Designing a nanobody against a DUF7352 domain-containing protein

The site on this DUF7352 domain-containing protein, from candidate-phylum bacteria, poses a mixed chemical problem. Its strands and loops set tyrosines, prolines and isoleucines beside a lysine and several glutamates, so a binder must cover nonpolar surface while accommodating charges that are costly to bury.

Target sequence: MRTIYKYPIPIEGAFEIELPTGAMILSFQSQNGVPCIWAMVDTGFVEEERSFRLFGTGHPIGNIPKGVSLHYIGTMQQSQIPPLVWHLFEEAKK

Starting nanobody (VHH) sequence: QVQLQESGGGLVQAGGSLRLSCAASGNTFSTYYMGWYRQAPGKEREFVAAISRRGRARYADSVKGRFTISRDNAKNTVYLQMNSLKPEDTAVYYCASINADYWGQGTQVTVSS

Backbone model:
């Protein structure tokens, strides 16, 4: 079945999510204070782990493995006071 | 439409155990990332546990080591085993299909001191 599913994510510098093969990530937003991604998926496909990096504004971007690039997904404002803004990337093989 | 029905709530003494079940209607249960949430009187609903389609579990820090989420896709059922219960675990517990936003009606858990 082809559909759009929501996936809550942890606020962690690196994490993995199980997604159906070929899932297309559509957005990264907060829903009721919970950081989430939405992806177009086919639920009949085998799931695989996909790897992500989460950075705050002004935080250093380091410790990227050789042969890995970062693909930008989106930016989410978690709070205004104190200002907490997160930038989500997916790791990709070069 | 998917319907979720919780069961297994009740009154239990502190230090005791309880097992919640959530049965799902329909044929899409195996595609869902399933979870348990709880809401105490006067408080916001909070995350308790989640389980992926393949059985990878996540827990809120307040319940790690005490609660275990599991699923049986053949029975369209998700479970929450709650051990070492504390009075602060008292709440209505809700089952959810997290990726599709279906919610159960909730089951009351009361932990007496």
């Amino acid at each position: 079945m082809r559909t759009i599913y929501k996936y809550p994510i942890p606020i962690e510098g690196a994490f993995e999510i199980e997604l159906p093969t070929g899932a297309m990530i559509l957005s990264f937003q907060s829903q009721n204070g919970v950081p989430c991604i939405w992806a177009m998926v086919d639920t009949g496909f085998v799931e695989e782990e996909r790897s992500f990096r989460l950075f705050g504004t002004g935080h250093p971007i380091g410790n990227i493995p050789k042969g890995v690039s970062l693909h930008y997904i989106g930016t989410m404002q978690q709070s205004q006071i104190p200002p907490l803004v997160w930038h989500l990337f997916e790791e990709a093989k070069k | 439409q998917v319907q979720l029905q919780e069961s297994g709530g009740g009154l239990v003494q502190a230090g005791g155990s309880l097992r919640l079940s959530c049965a799902a209607s329909g044929n899409t249960f195996s595609t869902y990332y399933m979870g348990w949430y709880r809401q105490a009187p006067g408080k916001e609903r909070e995350f308790v546990a989640a389980i992926s389609r393949r059985g990878r579990a996540r827990y809120a820090d307040s319940v790690k080591g005490r609660f275990t989420i599991s699923r049986d896709n053949a029975k369209n059922t998700v479970y929450l085993q709650m051990n070492s219960l504390k009075p602060e675990d008292t709440a209505v517990y809700y089952c959810a299909s997290i990726n599709a936003d279906y919610w159960g009606q909730g089951t009351q858990v009361t932990v007496s001191s």

All structures and outcomes here come from computation, and none from experiment. Numbering is sequential along each chain and follows no antibody scheme. Every substitution is made in the binder, on the running best. At first that is the starting design, which has no reliably predicted binding position.

Round 1. Does changing isoleucine 98 to methionine, asparagine 99 to serine and aspartate 101 to proline, all in CDR3, favour binding or disfavour it?

Result: It is predicted to disfavour it, so the starting design stays. Neither design can be placed reliably on the target, leaving no contacts to explain the difference.

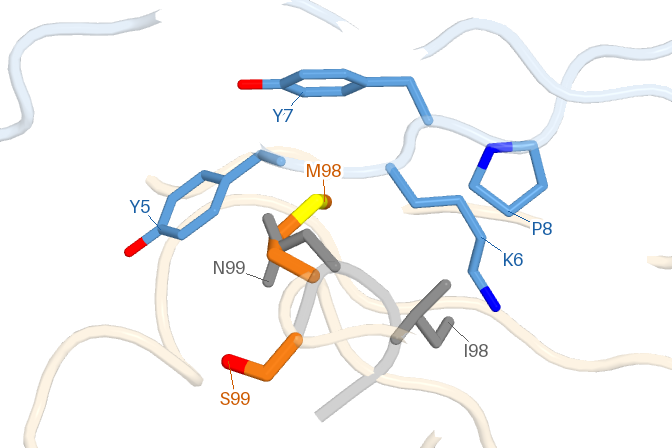
Isoleucine 98 to methionine and asparagine 99 to serine, with old side chains gray, new ones orange and target Tyr5, Lys6, Tyr7 and Pro8 blue. Throughout, dashed lines are the polar contacts of just the one model drawn; the text goes by what most predictions agree on, which may be fewer bonds.

Round 2. Can the variant with phenylalanine 29 to aspartate in CDR1 and arginine 58 to isoleucine in CDR2 out-bind the running best?

Result: Yes, it is predicted to, and both substitutions carry forward. A defined complex emerges, in which binder Asp29 makes a backbone hydrogen bond to target Tyr5 and rests against Thr43. Binder Ile58 lies on target Pro8 and Ile9, a nonpolar patch that plausibly suits it better than arginine, though either substitution could account for the gain.

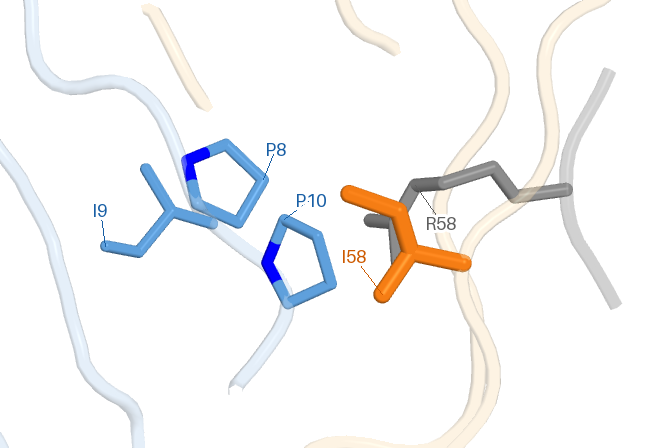
Arginine 58 to isoleucine, with target Pro8, Ile9 and Pro10.

Round 3. How does the variant with serine 30 to phenylalanine in CDR1 compare with the running best in predicted affinity?

Result: It falls far short. Binder Ser30 only grazes target Tyr5, yet with phenylalanine the binding position becomes uncertain. There may be too little room for a ring here.

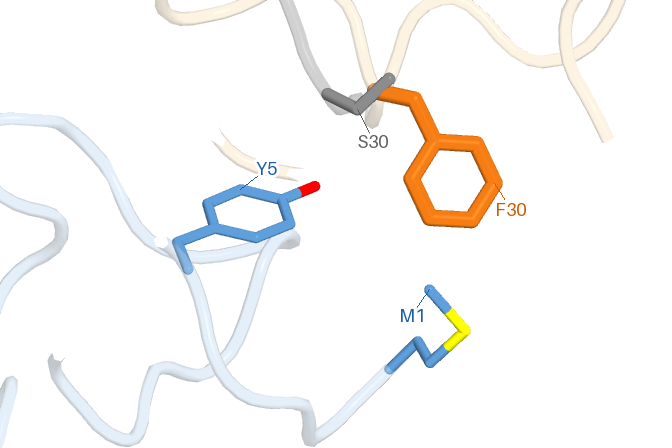
Serine 30 to phenylalanine, with target Met1 and Tyr5.

Round 4. Does asparagine 99 to tyrosine in CDR3 damage the interface?

Result: Yes, predicted binding suffers greatly. Binder Asn99 sits against target Tyr5 and hydrogen-bonds to the backbone of Lys6 through both its main chain and its side chain. Tyrosine leaves no dependable complex, perhaps because its bulk keeps the backbones apart.

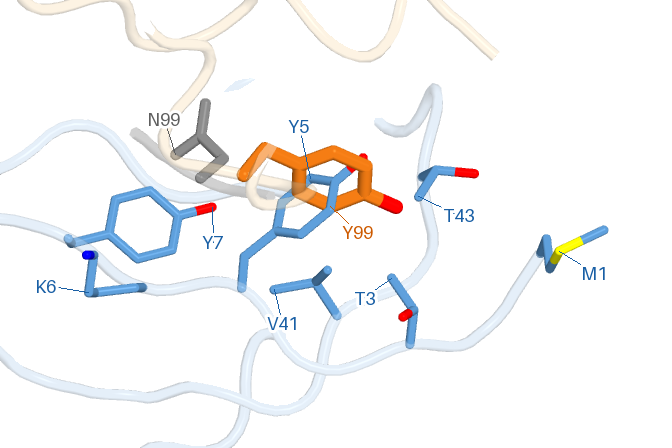
Asparagine 99 to tyrosine, laid onto the earlier design's pose, with target Tyr5, Lys6 and Tyr7.

Round 5. Does the version with tyrosine 32 to phenylalanine in CDR1 and arginine 56 to proline in CDR2 have improved binding?

Result: No, predicted binding declines sharply, and the placement becomes unreliable. Binder Tyr32 contacts target Tyr5, Pro20 and Glu47 and hydrogen-bonds to the backbone of Gly44 and Phe45. Binder Arg56 forms salt bridges with target Glu16, Glu18 and Glu49. The hydroxyl and the charge disappear together, so their effects cannot be separated.

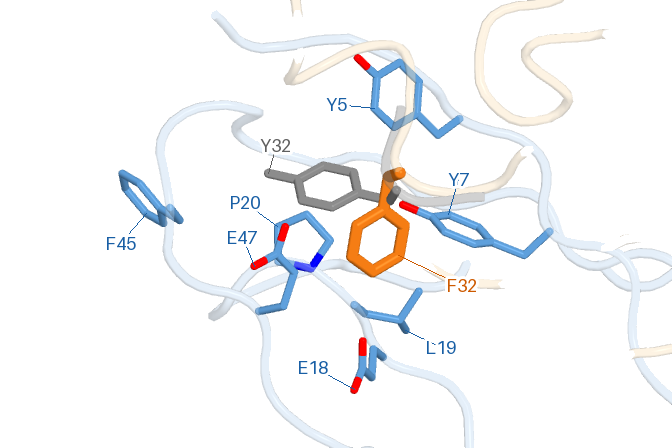
Tyrosine 32 to phenylalanine, with target Tyr5, Pro20, Phe45 and Glu47.

Round 6. How is binding affected by arginine 53 to proline and arginine 54 to tyrosine in CDR2?

Result: Very negatively, in the prediction. Binder Arg53 pairs with target Glu47, and binder Arg54 with target Glu18 and Glu49. Neutral replacements cannot form these salt bridges, which may be why no clear binding position remains.

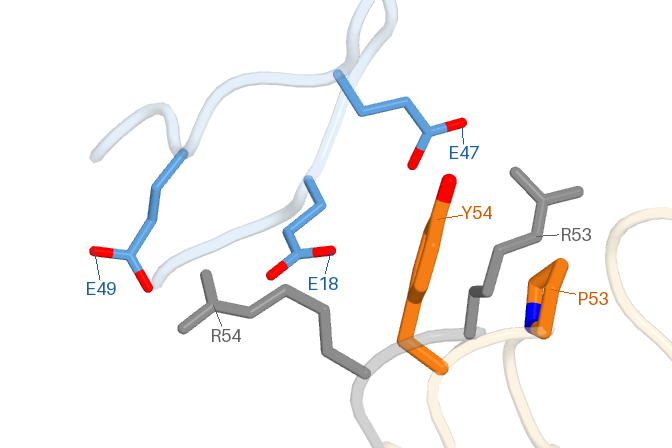
Arginine 53 to proline and arginine 54 to tyrosine, with target Glu18, Glu47 and Glu49.

Round 7. Does changing aspartate 29 to glutamate in CDR1 and aspartate 101 to leucine in CDR3 favour binding or disfavour it?

Result: It strongly disfavours predicted binding, leaving the complex ill defined. Glutamate lengthens the acid beside target Thr43, while leucine removes the salt bridge from binder Asp101 to target Lys6. The lost charge is a plausible cause, but is not tested alone.

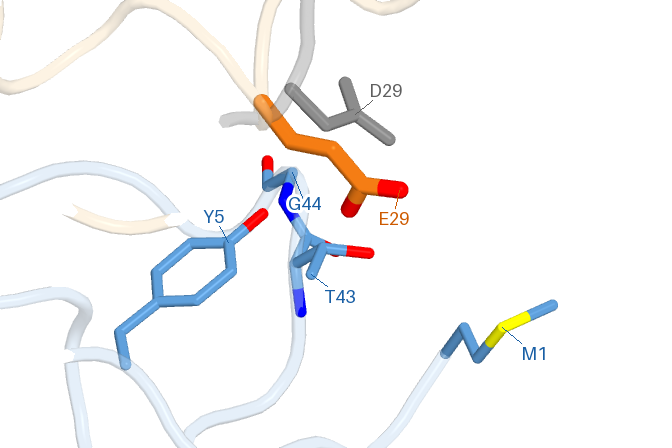
Aspartate 29 to glutamate, laid onto the earlier design's pose, with target Tyr5, Thr43 and Gly44.

Round 8. Can the variant with asparagine 99 to isoleucine in CDR3 out-bind the running best?

Result: No, it is predicted to fall far short, with no settled placement. Isoleucine replaces the amide bonded to the backbone of target Lys6 with hydrocarbon. Taken with the tyrosine result, this suggests that bulky, hydrophobic side chains fit poorly against that strand.

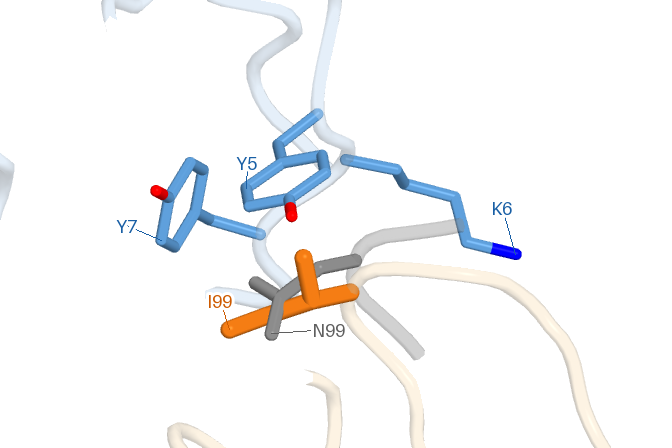
Asparagine 99 to isoleucine, with target Tyr5, Lys6 and Tyr7.

Round 9. How does the variant with tyrosine 32 to leucine in CDR1 and arginine 53 to phenylalanine in CDR2 compare in predicted affinity?

Result: It falls far below the running best and cannot be positioned with confidence. Both original residues touch target Glu47, the arginine through a salt bridge. Surrounding that carboxylate with nonpolar groups may leave its charge unsatisfied.

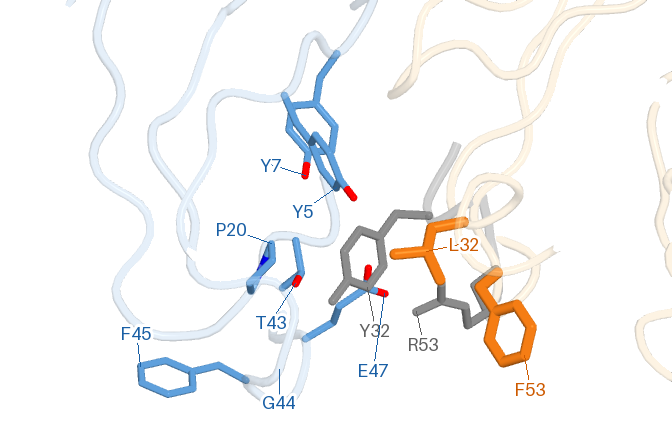
Tyrosine 32 to leucine and arginine 53 to phenylalanine, with target Tyr5, Pro20 and Glu47.

Round 10. Do tyrosine 32 to phenylalanine in CDR1 and asparagine 99 to serine in CDR3 damage the interface?

Result: Yes, predicted binding suffers. Binder Phe32 keeps the ring contacts but lacks the hydrogen bonds to target Gly44 and Phe45. Binder Ser99 keeps the backbone pairing with target Lys6 but loses the side-chain bond, and binder Arg56 loses its salt bridge to target Glu16. Any of these losses could contribute.

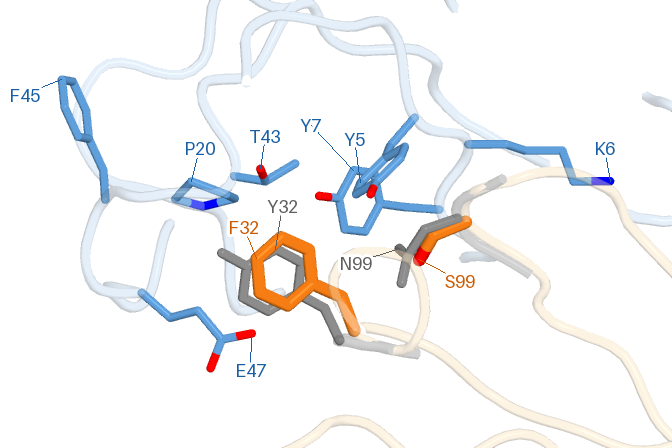
Tyrosine 32 to phenylalanine and asparagine 99 to serine, with target Tyr5, Lys6, Pro20 and Phe45.

Round 11. Is binding improved by aspartate 29 to tyrosine in CDR1, with arginine 53 to serine and arginine 56 to threonine in CDR2?

Result: No, modelled binding declines steeply, and no trustworthy complex forms. A large ring replaces the acid beside target Thr43, and two positive charges facing the target's glutamates vanish. Crowding, lost salt bridges or both may be responsible.

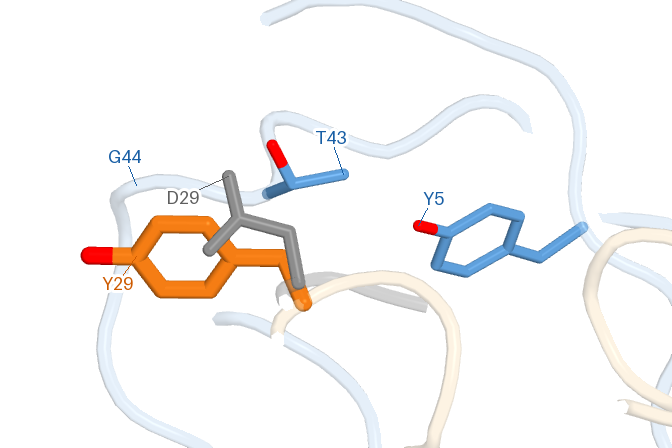
Aspartate 29 to tyrosine, with target Tyr5, Thr43 and Gly44.

Round 12. How is binding affected by serine 30 to leucine and tyrosine 33 to tryptophan in CDR1, with arginine 56 to asparagine in CDR2?

Result: The predicted effect is strongly negative, so the round 2 design remains the running best. Binder Ser30 lies near target Tyr5, and binder Tyr33 against target Tyr7 and Pro8. Enlarging both while removing the arginine's salt bridges leaves the placement uncertain, possibly through poorer fit in both shape and charge.

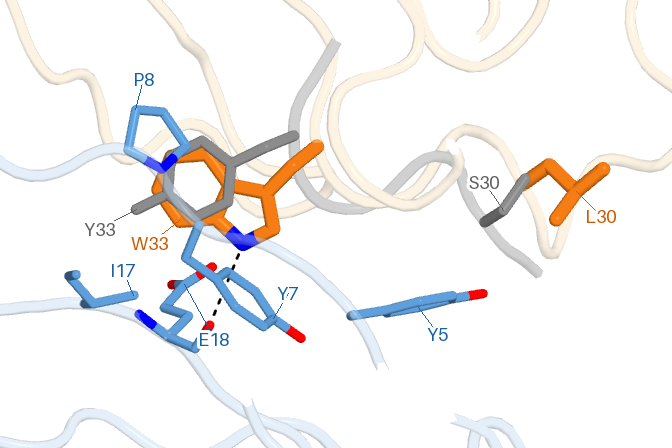
Serine 30 to leucine and tyrosine 33 to tryptophan, with target Tyr5, Tyr7 and Pro8.

Round 13. Does tyrosine 32 to asparagine in CDR1 favour binding or disfavour it?

Result: It greatly favours predicted binding and carries forward. Binder Asn32 keeps only the contact with target Glu47, giving up Tyr5, Pro20, Gly44 and Phe45. Meanwhile binder Tyr33 gains packing against target Glu18 and a hydrogen bond to its backbone, and binder Ala50 reaches target Pro8, although some CDR2 contacts lapse. The smaller, polar residue may let the loops settle into a better overall fit.

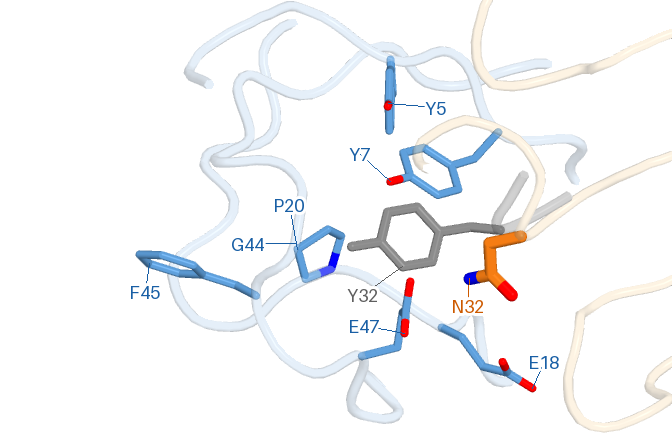
Tyrosine 32 to asparagine, with target Tyr5, Glu18, Pro20 and Glu47.

Round 14. Can the variant with tyrosine 33 to valine in CDR1, plus asparagine 99 to threonine and aspartate 101 to glutamate in CDR3, out-bind the running best?

Result: Yes, in the prediction it can, and all three carry forward. Binder Val33 stays on target Tyr7 and Pro8 but releases Ile17 and Glu18. Binder Thr99, compact and polar, preserves the backbone pairing with target Lys6 and adds contact with Tyr7. Binder Glu101 retains the salt bridge to target Lys6 but drops a hydrogen bond to Gln31. These mixed changes do not clearly explain the gain or single out one substitution.

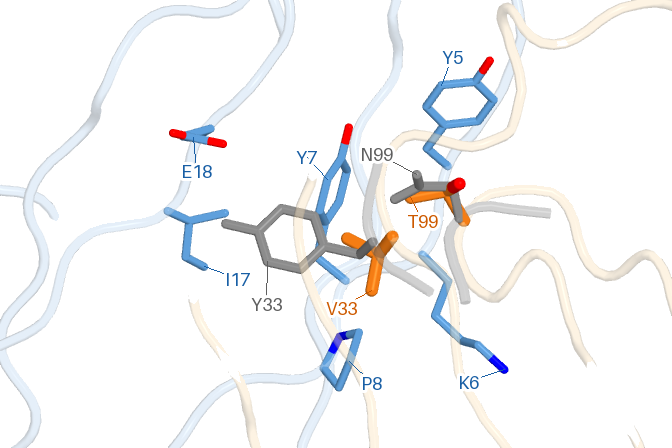
Tyrosine 33 to valine and asparagine 99 to threonine, with target Tyr5, Lys6, Tyr7 and Pro8.

Round 15. How does the variant with serine 52 to tyrosine in CDR2 compare in predicted affinity?

Result: It outperforms the running best and replaces it. Binder Ser52 scarcely reaches target Glu18, whereas the tyrosine lies against target Tyr7, Ile17 and Glu18 and hydrogen-bonds to the backbone of Pro8. The ring appears to fill unused space while its hydroxyl finds a partner. Nearby, binder Arg53 and Arg54 gain hydrogen bonds, and Arg56 trades its salt bridges with target Glu16 and Glu49 for one with Glu12.

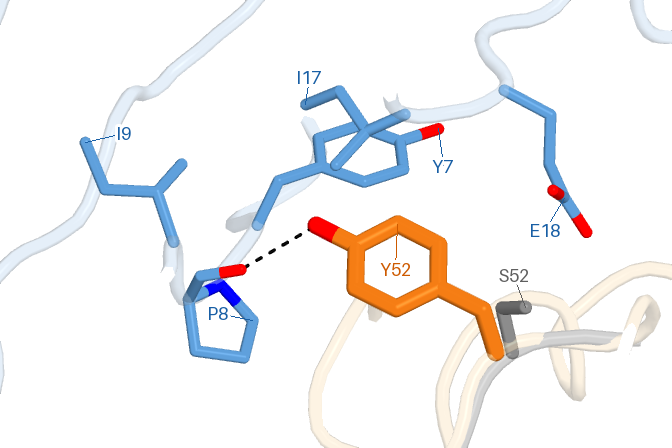
Serine 52 to tyrosine, with target Tyr7, Pro8, Ile17 and Glu18.

Round 16. Does asparagine 32 to aspartate in CDR1 damage the interface?

Result: Yes, binding is expected to suffer, so asparagine stays. Binder Asn32 now touches target Tyr5 and hydrogen-bonds to Glu47. Aspartate keeps the first contact and bonds to target Tyr7 instead, but brings a negative charge close to Glu47. Since the size barely changes, repulsion is the likely cause.

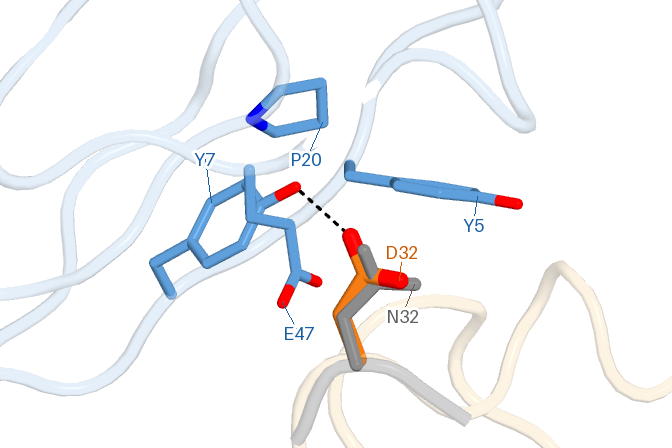
Asparagine 32 to aspartate, with target Tyr5, Tyr7 and Glu47.

The best design overall comes from round 15. It carries Asp29, Asn32, Val33, Tyr52, Ile58, Thr99 and Glu101, has a confidently modelled interface, and is predicted to bind far better than the starting design.

Final sequence: QVQLQESGGGLVQAGGSLRLSCAASGNTDSTNVMGWYRQAPGKEREFVAAIYRRGRAIYADSVKGRFTISRDNAKNTVYLQMNSLKPEDTAVYYCASITAEYWGQGTQVTVSS

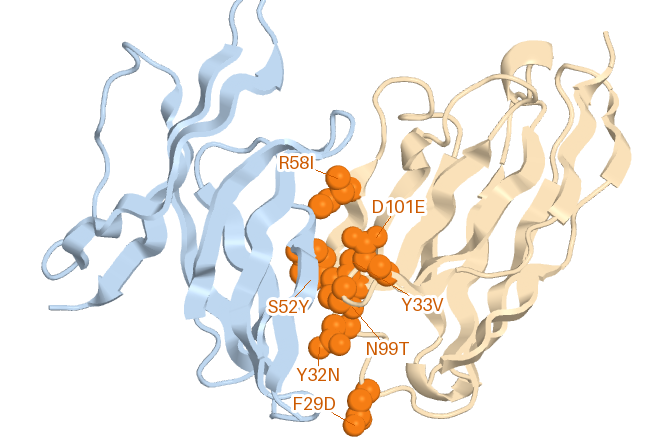
The whole final complex, with the target pale blue, the binder pale orange and side chains that differ from the start as orange spheres.

Against this target, the predictions favour a positively charged CDR2, with binder Arg53, Arg54 and Arg56 meeting target Glu47, Glu49 and Glu12, respectively. They favour tyrosine at binder position 52, against target Tyr7 and Ile17, and nonpolar binder residues Val33, Ile58 and Ile98 around target Pro8. Binder position 32 does best with a small neutral amide beside target Glu47. In CDR3, a compact polar residue at 99 pairs its backbone with target Lys6, while an acid at 101 meets that lysine's charge.

The predictions disfavour a large ring at binder position 30, bulky hydrophobic residues at 99 and a negative charge at 32. Removing the CDR2 arginines or the acid at 101 also looks unfavourable, though that evidence comes only from combined substitutions.